# Changing a minibinder against tRNA-specific adenosine deaminase

The target is tRNA-specific adenosine deaminase.

Target sequence: MRRAIALAADAMAAGDVPIGAVLFVDGRVFEARNERESRPDPTAHAEMLVLRAAAQALGRWRIGGSLYVTKEPCPMCAGALAGARVERLVYGCRDVKGGAAGSVIDILASAAVNHRVDVIDGVLADETAAQLREFFAKKRR

Starting binder: QAEHYLRVLRGMVREFREKVERPGDMRRVIEFIRDMAYDVAHLPRRRVSPPERRRALAALERAAEALERKLRQ

Here is the predicted structure of the unmutated complex.
Amino acid sequence: MRRAIALAADAMAAGDVPIGAVLFVDGRVFEARNERESRPDPTAHAEMLVLRAAAQALGRWRIGGSLYVTKEPCPMCAGALAGARVERLVYGCRDVKGGAAGSVIDILASAAVNHRVDVIDGVLADETAAQLREFFAKKRR
Amino acid sequence: QAEHYLRVLRGMVREFREKVERPGDMRRVIEFIRDMAYDVAHLPRRRVSPPERRRALAALERAAEALERKLRQ
């Protein structure tokens, strides 16, 4: 999780919401941060970018692996990681307004999704939440 | 949720020992294992018992040491 937190700090330094992601699959580590503002691209979330990088490098759409992300995935990213057949999701703090892995909705538990993901929440959640609070406090100045 | 995390860890430790072959990948995976060890060390007691924590940390350390030995060859 700390590497994902460091990637989130890189996003914050670039003016993006501090979200970082790390994917371990096939003995390889892939990393991304939020680039929604930086690109710009409304879909350039850390989860989306790390899944795209892994798909390209592995040469397949069925990625698998273990995904670490600093904040609970939104509906778009929850659907994407299920579509990518990610085996394990580990996330930091919950997203009480838009979280789709157990807070507002649980897309990964839905009968509409034909793949089950092992979900672990709350890993270094206080630290990841503090990072988000710092960013939004600076924005409100 | 705690029981799931330990199951996830065991699966990942197996992958570290079996699937990491390139030196550049070995260095990155060793760093990733150290991050996981930090995560395990900071889980609250309600999520993982002290014996479970010790076993998980020992397994992660053995995996990191195995990769470090390979990297030095």
């Amino acid at each position: 999780m700390r590497r994902a937190i460091a990637l989130a700090a890189d996003a914050m330094a670039a003016g993006d919401v501090p979200i970082g992601a790390v994917l371990f699959v096939d003995g390889r580590v892939f990393e991304a941060r939020n680039e929604r503002e930086s690109r710009p691209d409304p879909t350039a979330h850390a989860e989306m970018l790390v899944l795209r990088a892994a798909a390209q490098a592995l040469g397949r759409w069925r990625i698998g692996g273990s995904l670490y992300v600093t904040k609970e995935p939104c509906p778009m990213c929850a659907g994407a990681l299920a579509g990518a057949r990610v085996e394990r999701l580990v996330y930091g703090c919950r997203d009480v307004k838009g979280g789709a892995a157990g807070s507002v909705i649980d897309i990964l538990a839905s009968a509409a999704v034909n793949h089950r993901v092992d979900v672990i929440d709350g890993v270094l959640a206080d630290e990841t939440a503090a990072q988000l609070r710092e960013f939004f406090a600076k924005k409100r100045r | 949720q705690a029981e799931h995390y330990l199951r996830v860890l065991r699966g990942m430790v197996r992958e570290f020992r079996e699937k990491v072959e390139r030196p550049g990948d070995m260095r990155r995976v060793i760093e990733f294992i150290r991050d996981m060890a930090y995560d395990v060390a900071h889980l609250p007691r309600r999520r993982v018992s002290p014996p479970e924590r010790r076993r998980a940390l020992a397994a992660l350390e053995r995996a990191a040491e195995a990769l470090e030995r390979k990297l030095r060859q």

All structures and binding effects here are computed predictions, not laboratory measurements.

## 1. V40F

Problem: Binder Val40, in helix 2, makes no lasting target contact. Can you tell whether V40F affects binding?

Solution: It seems to: predicted binding weakens. Phe40 also lacks a lasting contact, while binder Asp35 gains target Met1 and binder Met12 loses target Ser66. These shifts offer no clear explanation. The starting binder remains the working design.

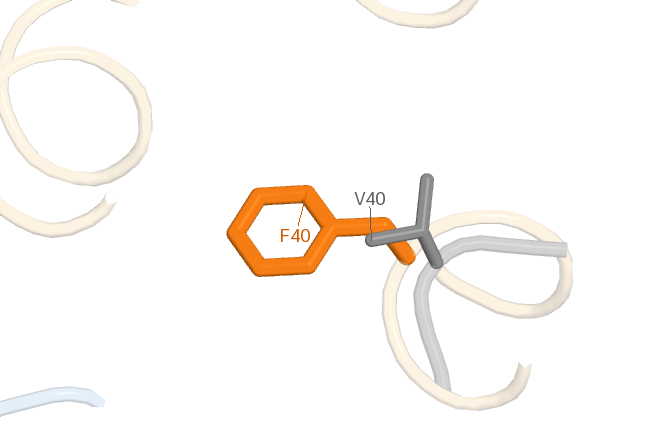
V40F, with the old side chain gray and the new orange; target residues, blue in other close-ups, are too distant to appear. In every panel, a dashed line is a polar contact in that particular model; the description keeps to bonds found in a majority of the models.

## 2. Y5L

Problem: Binder Tyr5, in helix 1, rests against target Ile120. Would one anticipate weaker binding from Y5L?

Solution: No, comparable binding is predicted. Leu5 only grazes target Ile120, suggesting that the ring adds little in this pose. The change is not kept.

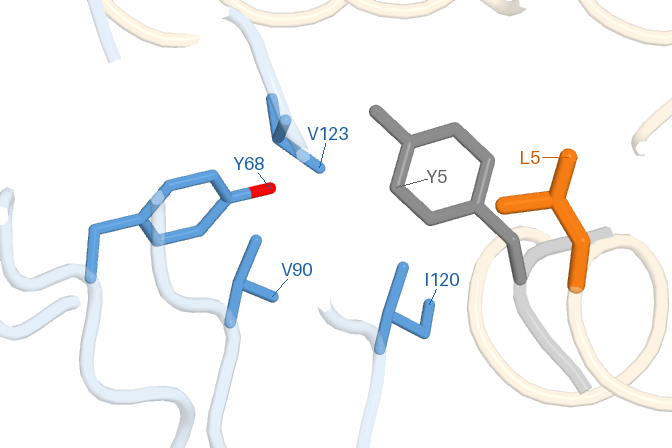
Y5L beside target Tyr68, Val90, Ile120 and Val123.

## 3. K19Q+D35E+L43V

Problem: Binder Lys19 (helix 1) forms a salt bridge with target Asp26. Binder Asp35 (helix 2) pairs with target Arg2 and hydrogen-bonds to target Arg3's backbone, while loop residue Leu43 has no steady partner. Does K19Q+D35E+L43V leave binding unchanged?

Solution: No, predicted binding drops sharply, and the mutant cannot be placed reliably. Losing the lysine's charge may contribute, but no change is isolated.

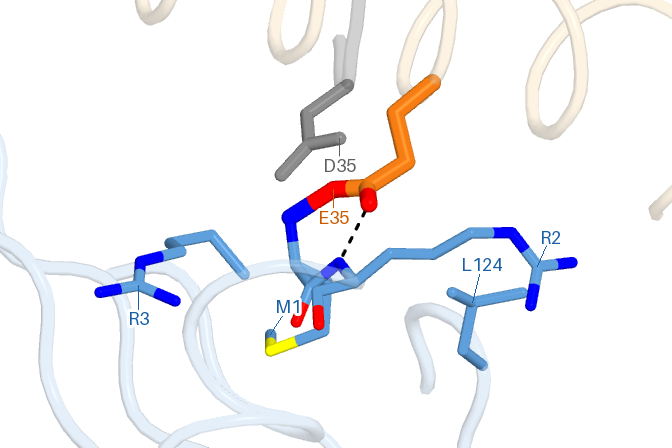
D35E near target Met1, Arg2 and Arg3.

## 4. F32M+D35E+R53E

Problem: Binder Phe32 (helix 2) lies against target Val22, Phe24 and Tyr68. Binder Asp35 pairs with target Arg2; binder Arg53 (helix 3) makes no lasting contact. Does F32M+D35E+R53E affect binding?

Solution: It seems to: modelled binding weakens greatly, leaving the pose uncertain. Removing an aromatic ring from a hydrophobic patch is one plausible cause among the three changes.

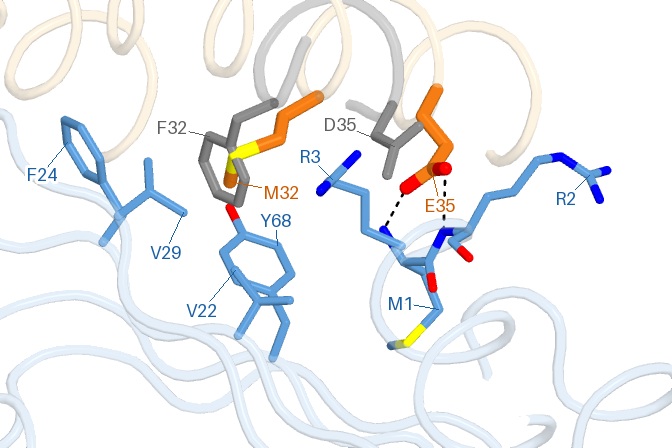
F32M and D35E with target Arg2, Val22, Phe24 and Tyr68.

## 5. D39P

Problem: Binder Asp39, in helix 2, touches target Met1 and Val123 and hydrogen-bonds to the former's backbone. Should D39P bind less well than the working design?

Solution: Yes, far weaker binding is expected, with no dependable pose. Proline removes the carboxylate and lacks the backbone hydrogen a helix needs; either could matter.

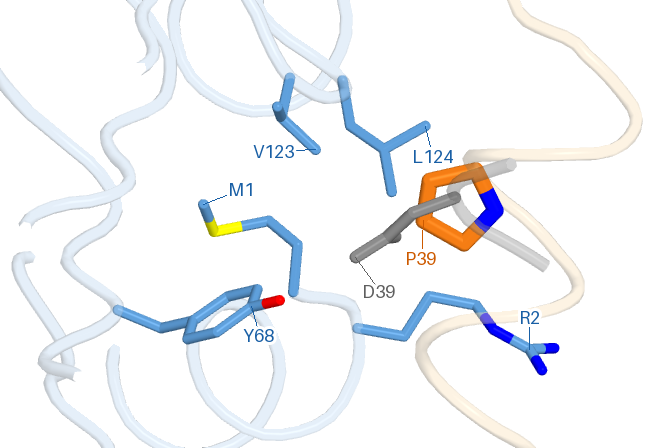
D39P overlaid on the earlier pose, near target Met1, Arg2 and Val123.

## 6. M36N

Problem: Binder Met36, in helix 2, just brushes target Tyr68. Does M36N leave binding unchanged?

Solution: No, predicted binding goes up. Asn36 has no steady partner, but binder Tyr5 now packs against and hydrogen-bonds to target Tyr68, and binder His4 hydrogen-bonds to target Asp118. Binder Glu15 leaves target Phe24 and Arg88, losing a salt bridge but escaping like-charged target Glu87. The shorter side chain may let the binder settle differently. This mutant becomes the working design.

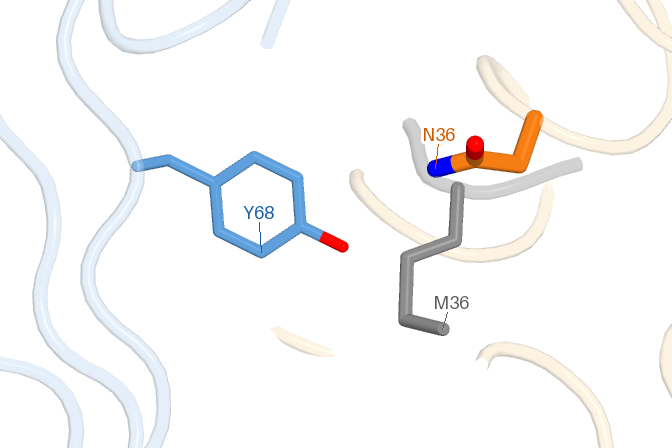
M36N beside target Tyr68.

## 7. R28S

Problem: Binder Arg28, in helix 2, now lies along the target's Val29, like-charged Arg3 and Glu31, forming a salt bridge with the last. Can you tell whether R28S affects binding?

Solution: Apparently so: computed binding weakens. Ser28 retains only target Val29, the pose shifts, and binder His4 and Tyr5 lose their new hydrogen bonds. Arginine's reach and charge probably help hold the binder's orientation.

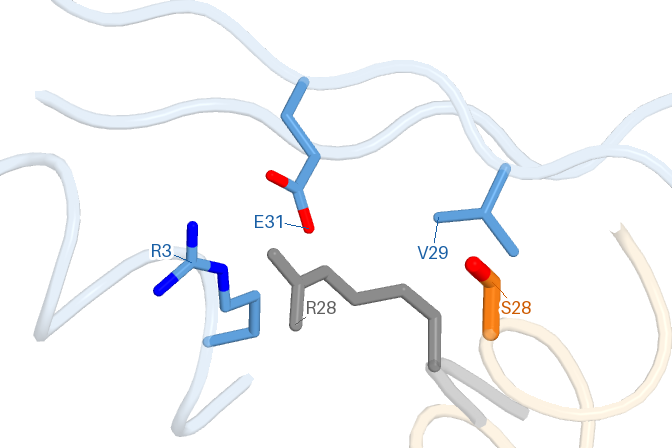
R28S with target Arg3, Val29 and Glu31.

## 8. Y5L+E31W+F32L

Problem: Binder Tyr5 now contacts target Tyr68, Val90, Ile120 and Val123. In binder helix 2, Glu31 grazes target Arg3 and Phe32 meets target Phe24 and Tyr68. Would one anticipate weaker binding from Y5L+E31W+F32L?

Solution: Yes, weaker binding is predicted. In a shifted pose, Trp31 leans on target Arg3 and Leu32 keeps both aromatic partners, but Leu5 reaches only target Ile120. Leucine, tolerated there earlier, may cost more now that tyrosine has a hydrogen bond to lose, though the other changes could contribute.

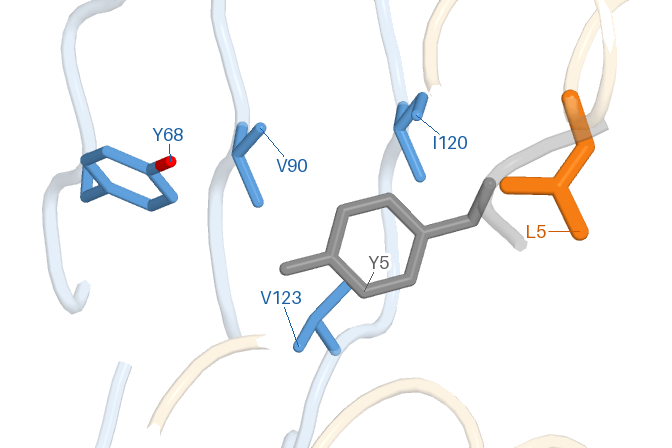
Y5L facing target Tyr68, Val90, Ile120 and Val123.

## 9. F16W

Problem: Binder Phe16, in helix 1, sits against target Phe24. Does F16W leave binding unchanged?

Solution: No, modelled binding goes down. Trp16 still meets target Phe24, but binder Met12 no longer does, so the larger ring may displace its neighbour.

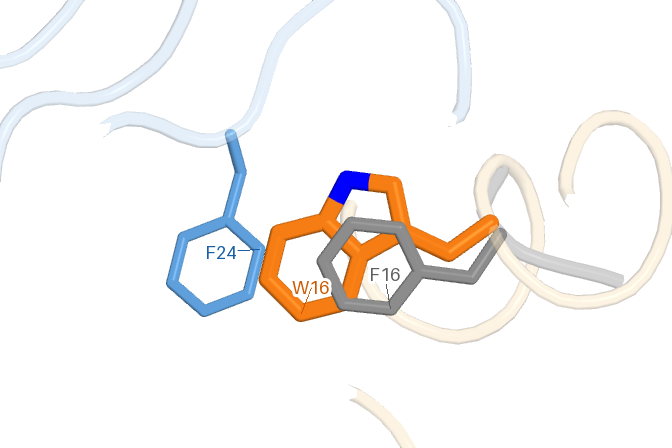
F16W beside target Phe24.

## 10. Y5D+D25S+D35E

Problem: Binder Tyr5 covers the patch around target Tyr68, and binder Asp35 touches target Arg2. Binder Asp25 (helix 2) pairs with target Arg28 and hydrogen-bonds to target Val29's backbone. Does Y5D+D25S+D35E affect binding?

Solution: It seems to: predicted binding weakens greatly, and no reliable pose emerges. A charge facing hydrophobic residues and a lost salt bridge are both plausible causes.

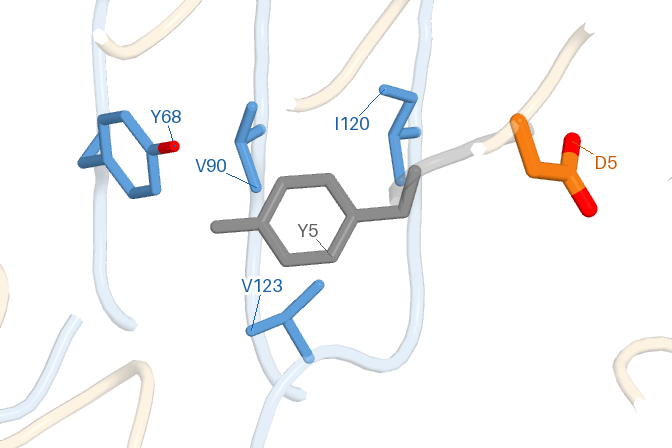
Y5D overlaid on the earlier pose, with target Tyr68, Val90, Ile120 and Val123.

## 11. V20L+R28W+F32L

Problem: Binder loop residue Val20 touches target Gly27, binder Arg28 pairs with target Glu31, and binder Phe32 meets target Phe24 and Tyr68. Should V20L+R28W+F32L bind less well?

Solution: Yes, much weaker binding is expected, with uncertain placement. Tryptophan cannot replace arginine's salt bridge, which may explain part of the loss.

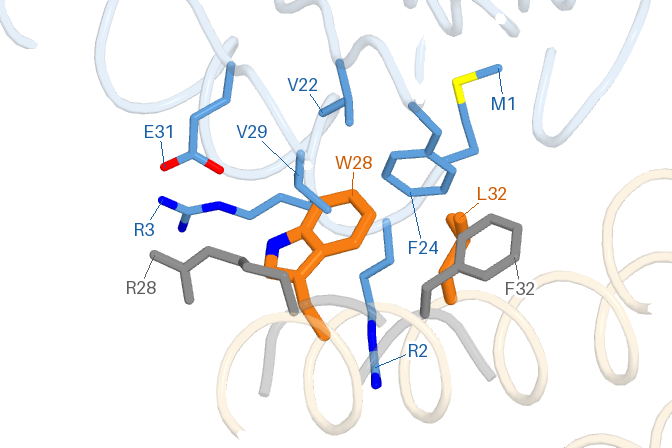
R28W and F32L near target Arg3, Phe24, Val29 and Glu31.

## 12. R22S

Problem: Binder loop residue Arg22 lies against target Arg28 despite their like charges. Does R22S leave binding unchanged?

Solution: No, computed binding falls steeply, with no trustworthy pose. Arginines can stack, so this contact may outweigh the repulsion, or Arg22 may support the binder's loop.

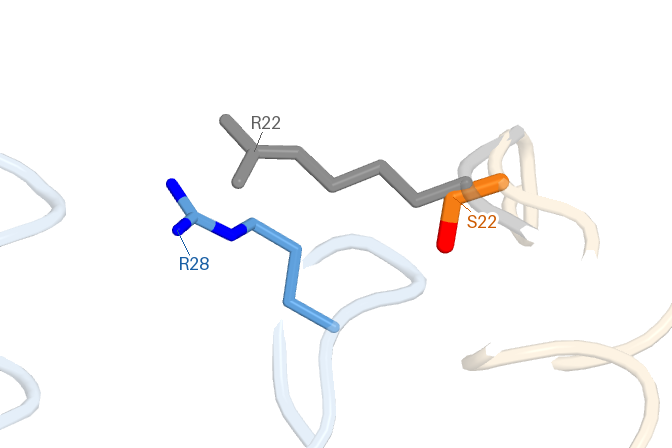
R22S beside target Arg28.

## 13. K19S+V20Q+D39H

Problem: Binder Lys19 and Asp39 now form salt bridges with target Asp26 and Arg2, respectively; binder Val20 touches target Gly27. Can you tell whether K19S+V20Q+D39H affects binding?

Solution: Apparently so: predicted binding is far weaker and the pose is unresolved. Removing charges from both pairings is a likely reason, but the effects cannot be separated.

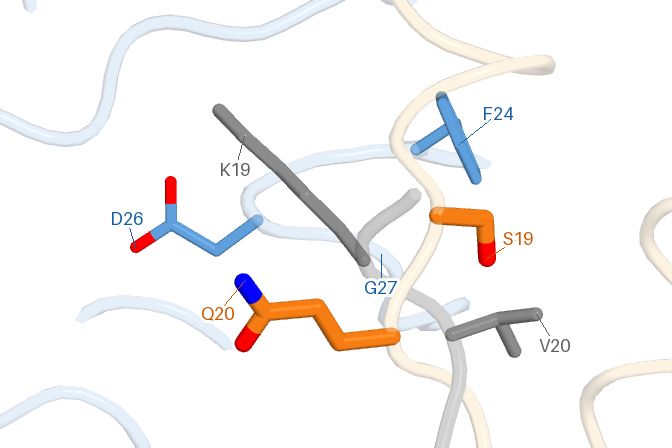
K19S and V20Q near target Phe24, Asp26 and Gly27.

## 14. I33H+D35E+S49R

Problem: Binder Ile33 (helix 2) and Ser49 (loop) make no lasting target contact, while binder Asp35 touches target Arg2. Would one anticipate weaker binding from I33H+D35E+S49R?

Solution: No, better binding is predicted, and these changes join M36N in the working design. Glu35 still touches target Arg2, while His33 and Arg49 find no steady partners. Binder Glu15 moves away from like-charged target Asp26, and binder Met12 loses target Ser66. Reduced repulsion may help, but the contacts explain little and no single change earns the credit. Evidently D35E, present in three earlier losses, can be tolerated.

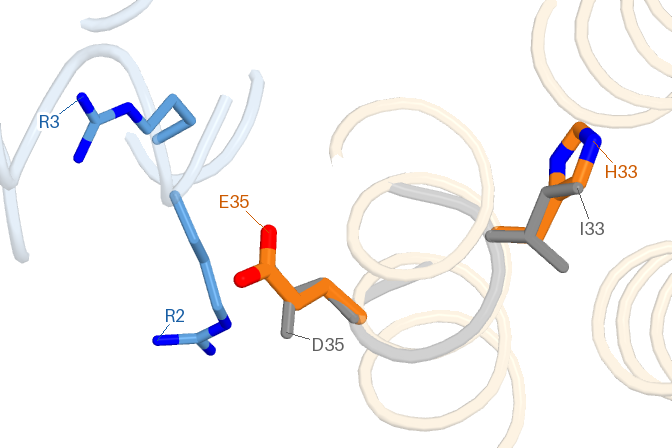
D35E and I33H with target Arg2 and Arg3.

## 15. V20N+R22Q+D39E

Problem: Binder Val20, Arg22 and Asp39 meet target Gly27, Arg28 and Arg2, respectively. Does V20N+R22Q+D39E leave binding unchanged?

Solution: No, modelled binding drops sharply, without a reliable pose. Given R22S, losing binder Arg22 is a reasonable suspect, although the polar Asn20 or longer Glu39 could also matter.

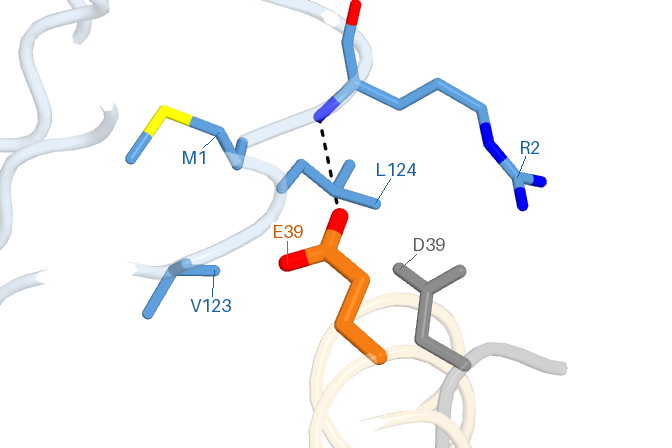
D39E near target Met1, Arg2 and Val123.

## 16. Y5D+G11S+K19Q

Problem: In binder helix 1, Tyr5 covers the patch around target Tyr68, Gly11 has no steady partner, and Lys19 touches target Asp26. Does Y5D+G11S+K19Q affect binding?

Solution: It seems to: predicted binding weakens greatly, and placement is uncertain. Aspartate probably suits the hydrophobic patch poorly, though Y5D is never tested alone.

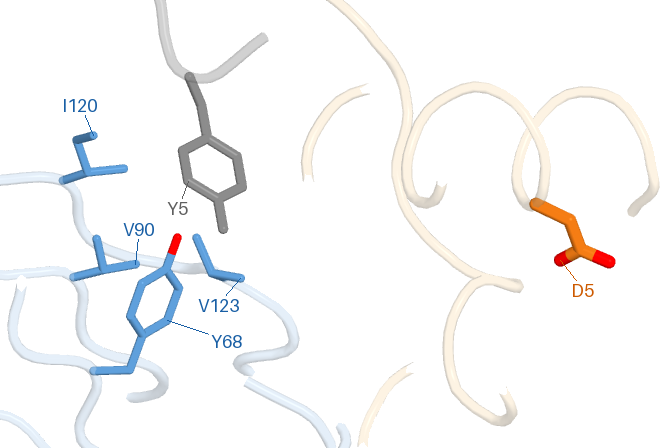
Y5D overlaid on the earlier pose, beside target Tyr68, Val90, Ile120 and Val123.

## What the target wants

The best design carries I33H+D35E+M36N+S49R and is predicted to bind far better than the start, with a confidently modelled interface.

Final binder: QAEHYLRVLRGMVREFREKVERPGDMRRVIEFHRENAYDVAHLPRRRVRPPERRRALAALERAAEALERKLRQ

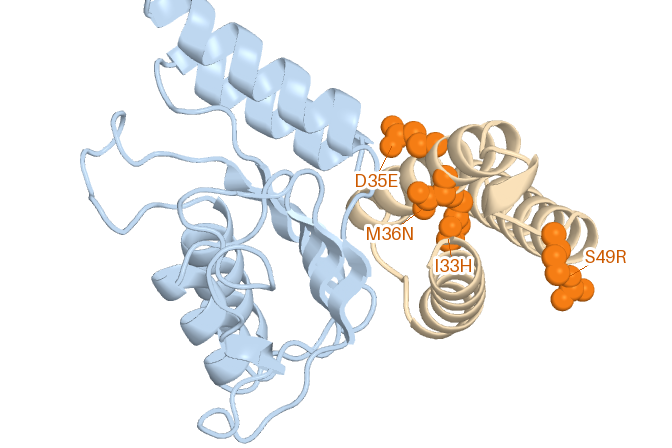
The final complex, with the target pale blue, the binder pale orange and the changed side chains as orange spheres.

The predictions favor a hydrophobic centre. Binder Met12, Phe16 and Phe32 gather around target Phe24, and binder Val8 meets target Arg88 and Ile120. Tyrosine at binder position 5 supplies both a ring for target Val90, Ile120 and Val123 and a hydrogen bond to target Tyr68. Asparagine is preferred to methionine at binder position 36, apparently through its effect on other contacts.

Around this centre, they favor mostly polar partners: binder His4 for target Asp118, binder Lys19 for target Asp26, binder Arg22 and Asp25 for target Arg28, binder Arg28 for target Glu31, and acids at binder positions 35 and 39 for target Arg2.

Single changes to the binder argue against serine at 22 or 28, tryptophan at 16, proline at 39 and phenylalanine at 40. Combined changes suggest, less firmly, avoiding an acid at 5 and keeping the lysine at 19 and the aromatic ring at 32.